# Fitting a helical minibinder to a β-strand surface

The site on this Pirellulaceae carboxypeptidase regulatory-like domain-containing protein mixes hydrophobic and polar side chains across strands and their flanking loops. A binder has to cover the greasy groups without leaving the polar ones cut off from both water and hydrogen-bond partners. Ours has 66 residues in three helices.

Target sequence: MKRLSAFLFHRRWALAFAVLLTSGCGDGKTSDTYSVSGNITYDGKPLPRGNIMFSPDASANNKGPGAIAEIKDGKYQTLPEKGVTGGSYVLTINGYDGVPIPSGEGGMNEMGKPLFQSYDTKVDLPKEDTQHDIEVPKQK

Starting binder: SIEEELRRKAKEVFDQYLRDGDRDALNDFKKWIKKFLKERGYEKTDKEVQTIYNQLFMWAIRLMLQ

Backbone model:
Amino acid sequence: MKRLSAFLFHRRWALAFAVLLTSGCGDGKTSDTYSVSGNITYDGKPLPRGNIMFSPDASANNKGPGAIAEIKDGKYQTLPEKGVTGGSYVLTINGYDGVPIPSGEGGMNEMGKPLFQSYDTKVDLPKEDTQHDIEVPKQK
Amino acid sequence: SIEEELRRKAKEVFDQYLRDGDRDALNDFKKWIKKFLKERGYEKTDKEVQTIYNQLFMWAIRLMLQ
């Protein structure tokens, strides 16, 4: 379905001209984001719970929307239709042991205890849906 | 309630991050959480604030997936 749609309408404008240019791109807008998913481990073991923030790396002149993913059972995926736009990124990863603990006022913290301090890593992501596996090394 | 305010602010911050990718705004949000709680009698360490932030993150993701 998706493949046929936007690009097909572009050709009817062949009238004049031009067009083109524009190439199919429907000039559309920049709405293309790409999912990122994968396995994630800490010290070689599946990371039970956590989160990843995908920030365009401004020091490498990348700009654009952020993306986020929840880590569960050693796997992650960016939110539907809210992935990355490609290029250089800084990933900020927080991980937890996933063993519920009592939280203050009688509730339970389902994430458990942190396994490491936030881990930042840089990655270059393609302009397409991709799988990127992550290993968080044992700190220190 | 305190929880409702935290959740409302979190949704605002994460929605904006999804638009502009501003990593510094996430750090500003953690500072805001710490100040917001202190003004209401709850002194939290940076590690406790990080945990609250991550809980708010989980809530916001689940809301966005519904």

All structures and binding outcomes here are predictions, with no experimental measurements behind them. Each mutant is compared with its parent, the best design so far.

## 1. G21Y

Binder Gly21, in the loop after helix 1, makes a backbone hydrogen bond to target Gly64. Tyrosine is predicted to destabilize the complex severely. No reliable pose emerges, so one can only suspect crowding or backbone strain.

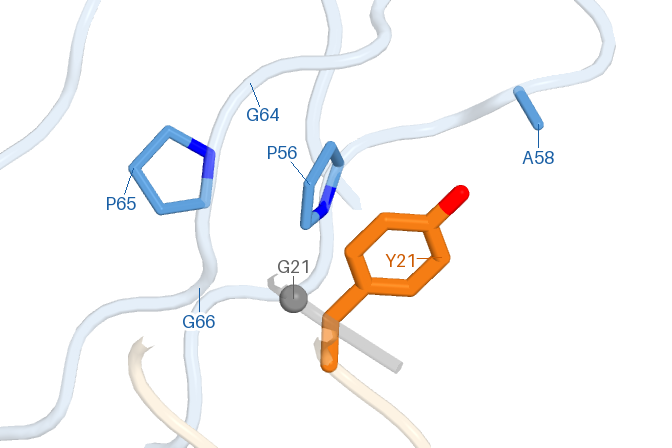
G21Y near target Pro56, Gly64 and Pro65, with the old residue gray, the new orange and the target blue. Each close-up shows one of several predicted models, with close polar atoms joined by dashes; the discussion ignores those that don't recur across predictions.

## 2. Y53T

Binder Tyr53, on helix 3, only grazes target Met53. With threonine, predicted affinity is essentially unchanged. Thr53 finds no lasting contact, and binder Phe57 leaves target Asn51 and Ile68 without evident cost. The tyrosine ring seems dispensable.

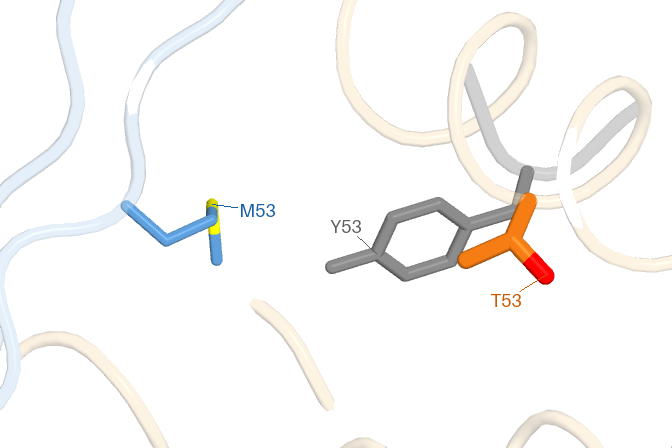
Y53T beside target Met53.

## 3. R23P

On helix 2, binder Arg23 lies against target Ser55 and Val90, hydrogen-bonds to Thr92 and forms a salt bridge with Asp120. Proline scores about level with the parent. Only the Ser55 contact survives, suggesting that the polar links barely repay the cost of displacing water.

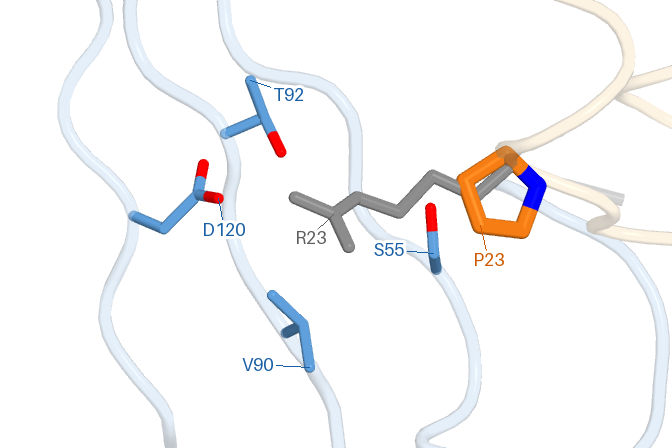
R23P with target Ser55, Val90, Thr92 and Asp120.

## 4. R23K

Lysine replaces the same arginine, keeping a positive charge opposite target Asp120. Predicted affinity hardly moves. Lys23 retains the salt bridge and touches target Ser55, yet fares like proline, so the charge apparently adds little.

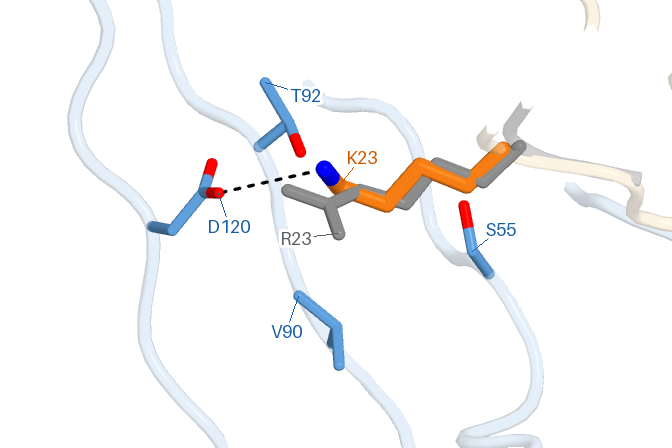
R23K with target Ser55 and Asp120.

## 5. G21T

Threonine puts a small, branched side chain on binder Gly21, the backbone partner of target Gly64. The mutant is far inferior by the score. It cannot be placed with confidence, which hints that even modest bulk disturbs this loop.

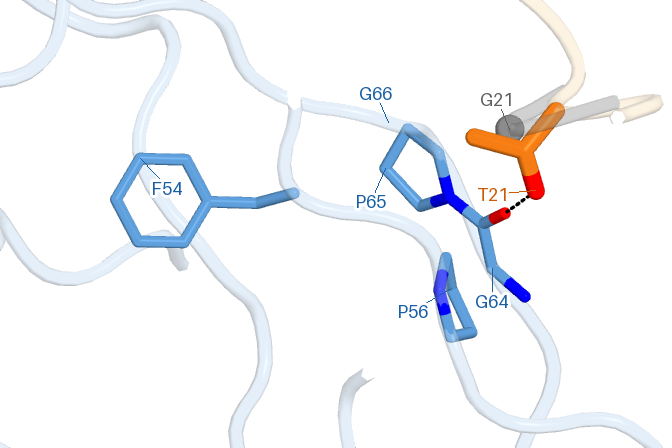
G21T near target Pro56, Gly64 and Gly66.

## 6. L18K

Binder Leu18, on helix 1, rests on target Ala67 and Ile68. The lysine mutant is expected to be a much weaker binder. Lys18 keeps Ile68 and adds a backbone hydrogen bond to target Gly66, but approaches target Lys82, making repulsion a likely cause. Helix 3 also loses a hydrogen bond to target Asn51 and contact with Pro80.

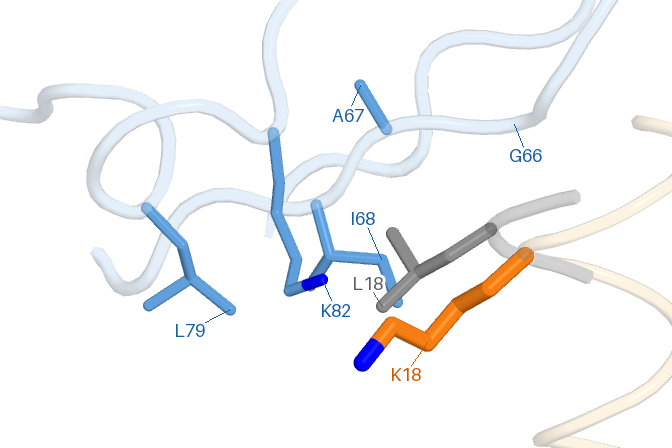
L18K with target Ala67, Ile68 and Lys82.

## 7. L65A

Near the end of helix 3, binder Leu65 covers target Leu79 and Pro80. Trimming it to alanine leaves predicted stability about the same. Ala65 merely brushes Leu79, so this peripheral packing probably contributes little.

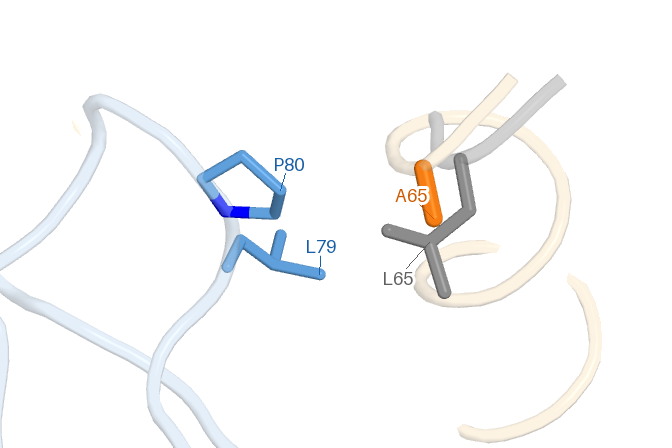
L65A beside target Leu79 and Pro80.

## 8. L18F

Phenylalanine brings an aromatic ring to where binder Leu18 meets target Ala67 and Ile68. Predicted affinity decreases. The ring contacts target Ile68 and Lys82 but not Ala67, while binder Met64 and Leu65 lose target Leu79 and Pro80, respectively. The extra bulk may unseat the end of helix 3.

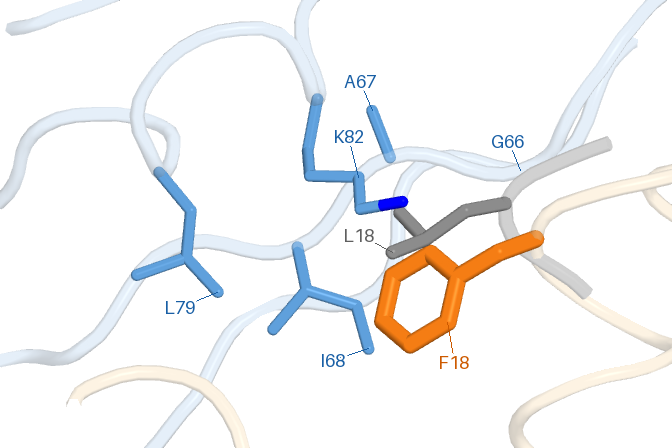
L18F with target Ile68, Leu79 and Lys82.

## 9. M58N

Binder Met58, midway along helix 3, leans on target Met111. Asparagine is roughly neutral by the score. It keeps Met111 and hydrogen-bonds to target Asn51, but binder Asn54 loses its own bond to that residue. These and other exchanged contacts may cancel out.

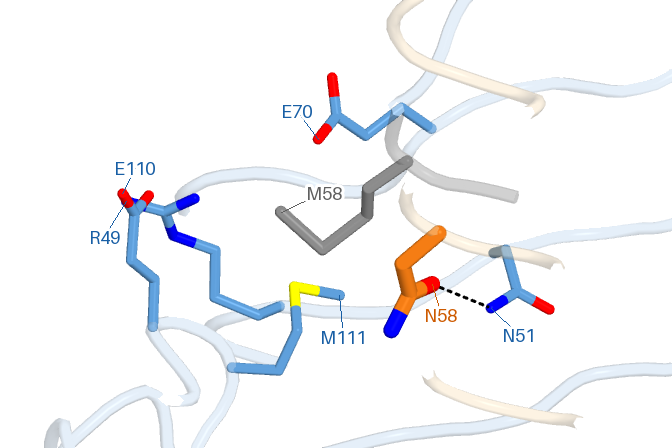
M58N with target Asn51 and Met111.

## 10. Q55L

Binder Gln55, on helix 3, scarcely reaches target Asn109. Leucine is predicted to stabilize the complex, and this mutant becomes the parent. Leu55 packs against target Asn109 and Met111, while binder Gln50 and Thr51 gain hydrogen bonds to target Asn94 and Tyr96, respectively. A nonpolar contact with the target loop plausibly seats the whole helix better.

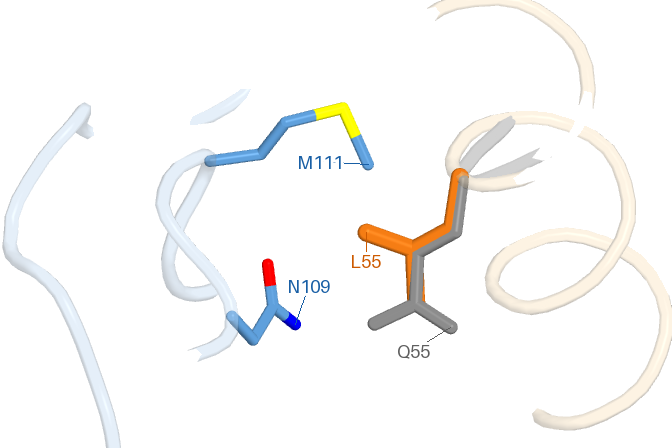
Q55L with target Asn109 and Met111, the old binder superposed on the new pose.

## 11. R23Y

In this parent, binder Arg23 touches target Ser55 and Val90 and pairs with Asp120. The tyrosine mutant is inferior by the score. Its ring lies on target Met53 and Thr92, binder Phe14 loses Met53, and the hydrogen bonds from binder Gln50 and Thr51 disappear. Since proline was tolerated earlier, bulk is a likelier cause than lost charge.

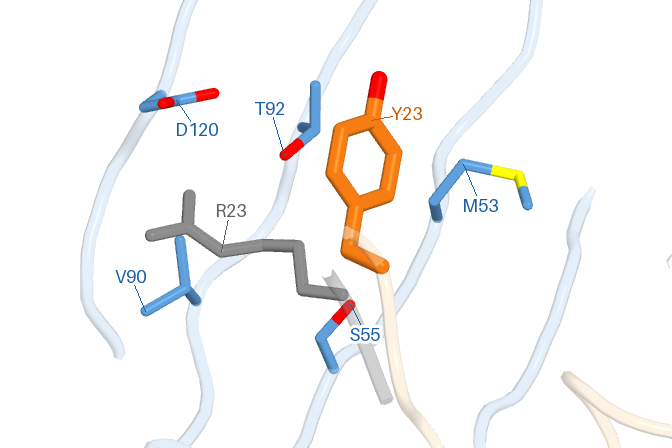
R23Y with target Met53, Thr92 and Asp120.

## 12. Y17F

Binder Tyr17, on helix 1, nestles among target Met53, Ser55, Gly66 and Ile68, with side-chain hydrogen bonds to Ser55 and the Phe54 backbone. Removing its hydroxyl has little effect on predicted affinity. Phe17 loses those bonds but keeps the packing and a backbone bond to Gly66, so the ring appears to matter more.

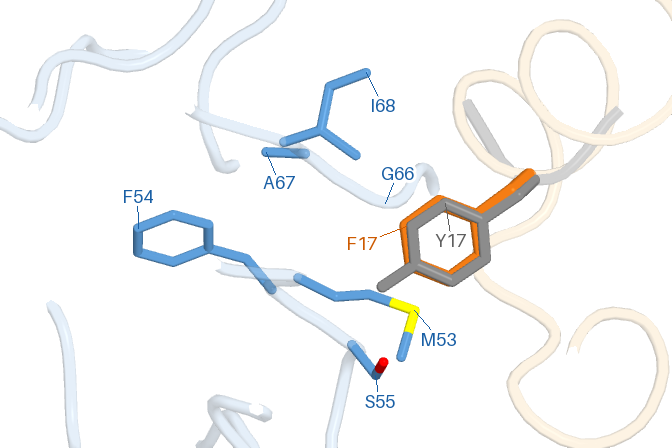
Y17F among target Met53, Ser55, Gly66 and Ile68.

## 13. M58L

Leucine replaces binder Met58, which contacts target Met111. This mutant is expected to be a stronger binder and is carried forward with Q55L. Leu58 lies against target Glu70 and Glu110, presumably along their aliphatic portions, and its less flexible side chain may cost less to immobilize.

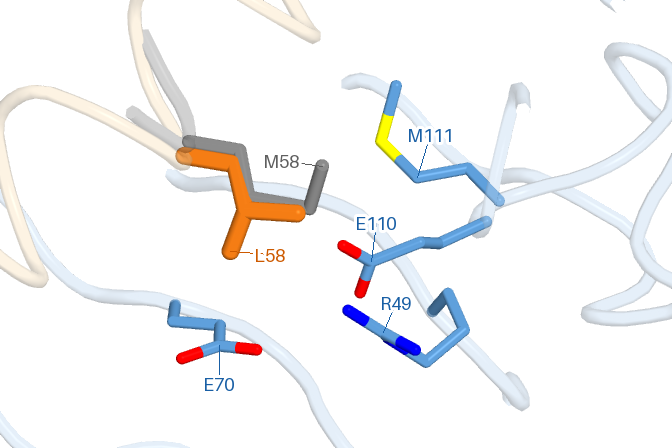
M58L with target Glu70, Glu110 and Met111.

## 14. I61V

Binder Ile61, on helix 3, spans target Ile68, Ala69, Glu70 and Leu79. Valine, one carbon smaller, is comparable by the score. It only skims Ile68, Glu70 and Leu79, and the contacts do not explain why this costs so little.

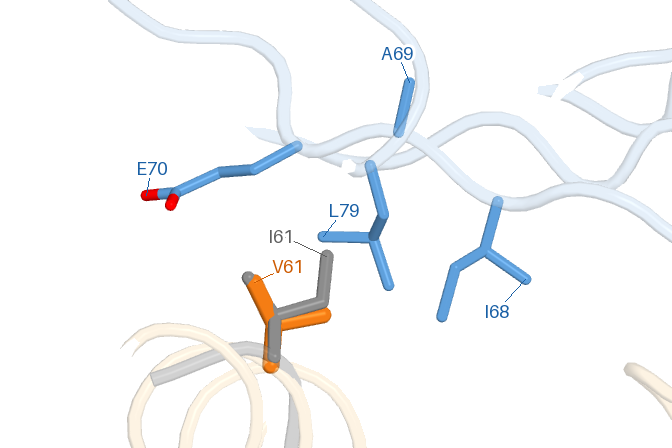
I61V with target Ile68, Ala69, Glu70 and Leu79.

## 15. G21L

Leucine adds a hydrophobic side chain where binder Gly21 bonds to the backbone of target Gly64. Predicted affinity decreases sharply. Again no dependable pose results. Three chemically different replacements behave alike, suggesting that the loop needs glycine's small size or conformational freedom.

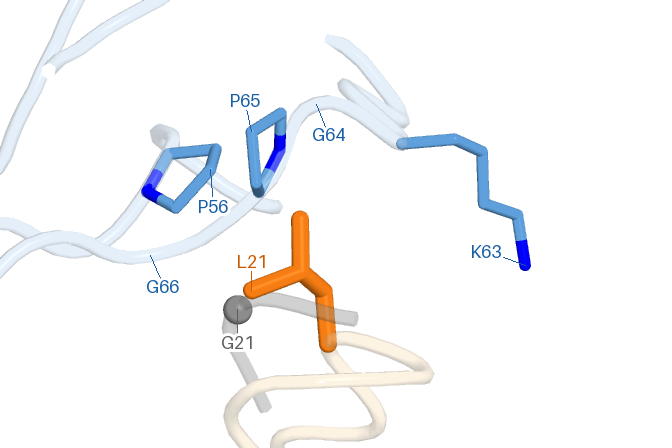
G21L near target Lys63, Gly64 and Pro65.

## 16. Y17V

Valine removes the ring that binder Tyr17 sets against target Met53, Ser55, Gly66 and Ile68. The mutation is predicted to destabilize the complex greatly. Val17 reaches only Met53, the binder shifts, and its Gly21 loses the bond to target Gly64. Given the tolerance for phenylalanine, the ring looks like an anchor.

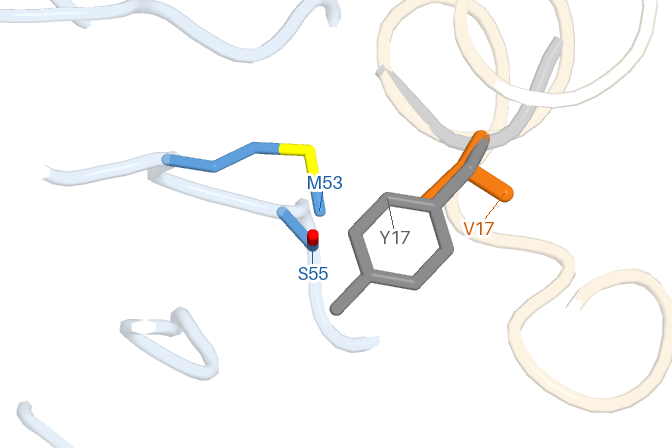
Y17V with target Met53 and Ser55, the old binder superposed on the new pose.

## 17. F57L

Binder Phe57, on helix 3, sits over target Asn51, Met53, Ile68 and Ala69. The leucine mutant is superior by the score and becomes the parent. Leu57 keeps all but Ala69, and binder Leu18 gains contact with target Lys82. A smaller side chain may let the helices settle better, though the contacts alone do not establish this.

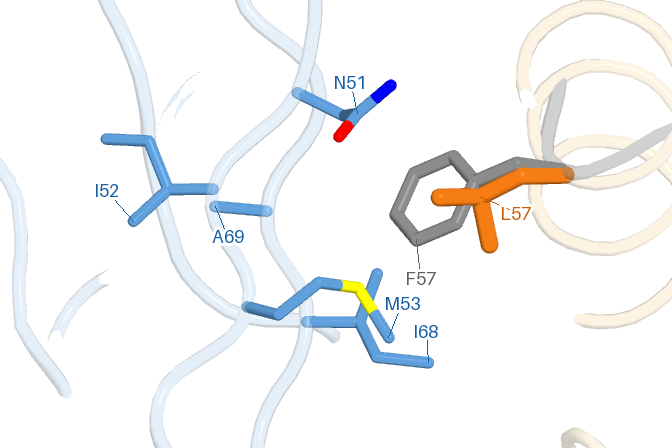
F57L with target Asn51, Met53, Ile68 and Ala69.

## 18. R19I

Binder Arg19, on helix 1, makes glancing contact with target Gly64 and Pro65. Isoleucine leaves predicted affinity much as it is, and the parent stays. Ile19 is equally peripheral, which probably explains the tolerance, although binder Leu18 loses target Ala67 and binder Leu58 loses target Glu70.

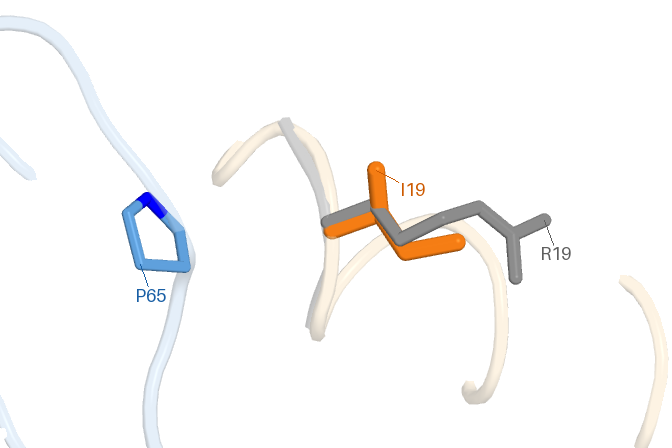
R19I beside target Pro65.

## What this target wants

The best design combines Q55L, M58L and F57L, and is expected to be a much stronger binder than the start.

Final binder: SIEEELRRKAKEVFDQYLRDGDRDALNDFKKWIKKFLKERGYEKTDKEVQTIYNLLLLWAIRLMLQ

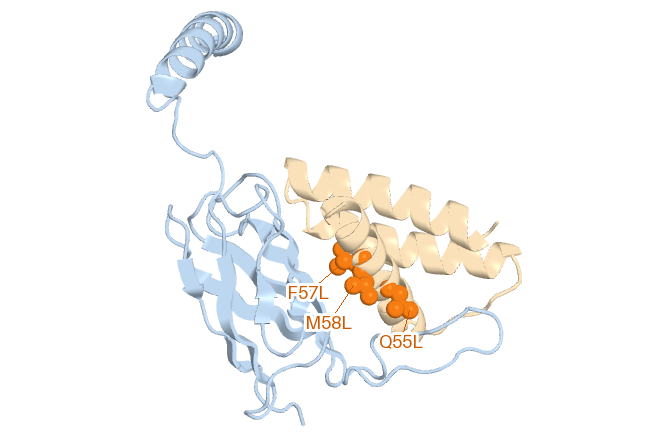
The final complex, with the target pale blue, the binder pale orange and side chains that differ from the start as orange spheres.

On the binder's first helix and loop, the predictions favor an aromatic ring at 17, leucine at 18 against target Ala67 and Ile68, and glycine at 21 beside target Gly64. On helix 3 they favor leucine at 55, 57 and 58, facing target Asn109 and Met111, Met53 and Ile68, and Glu70 and Glu110, respectively. Alongside these, binder Gln50, Thr51 and Asn54 supply modelled hydrogen bonds to the target's polar patch of Asn51, Asn94 and Tyr96, though no mutant tests them directly.

Binder positions 19, 53, 61 and 65 tolerate the replacements tried, and the salt bridge from 23 appears optional. The predictions argue against replacing Gly21, removing the ring at 17, putting positive charge or an aromatic ring at 18, or placing tyrosine at 23.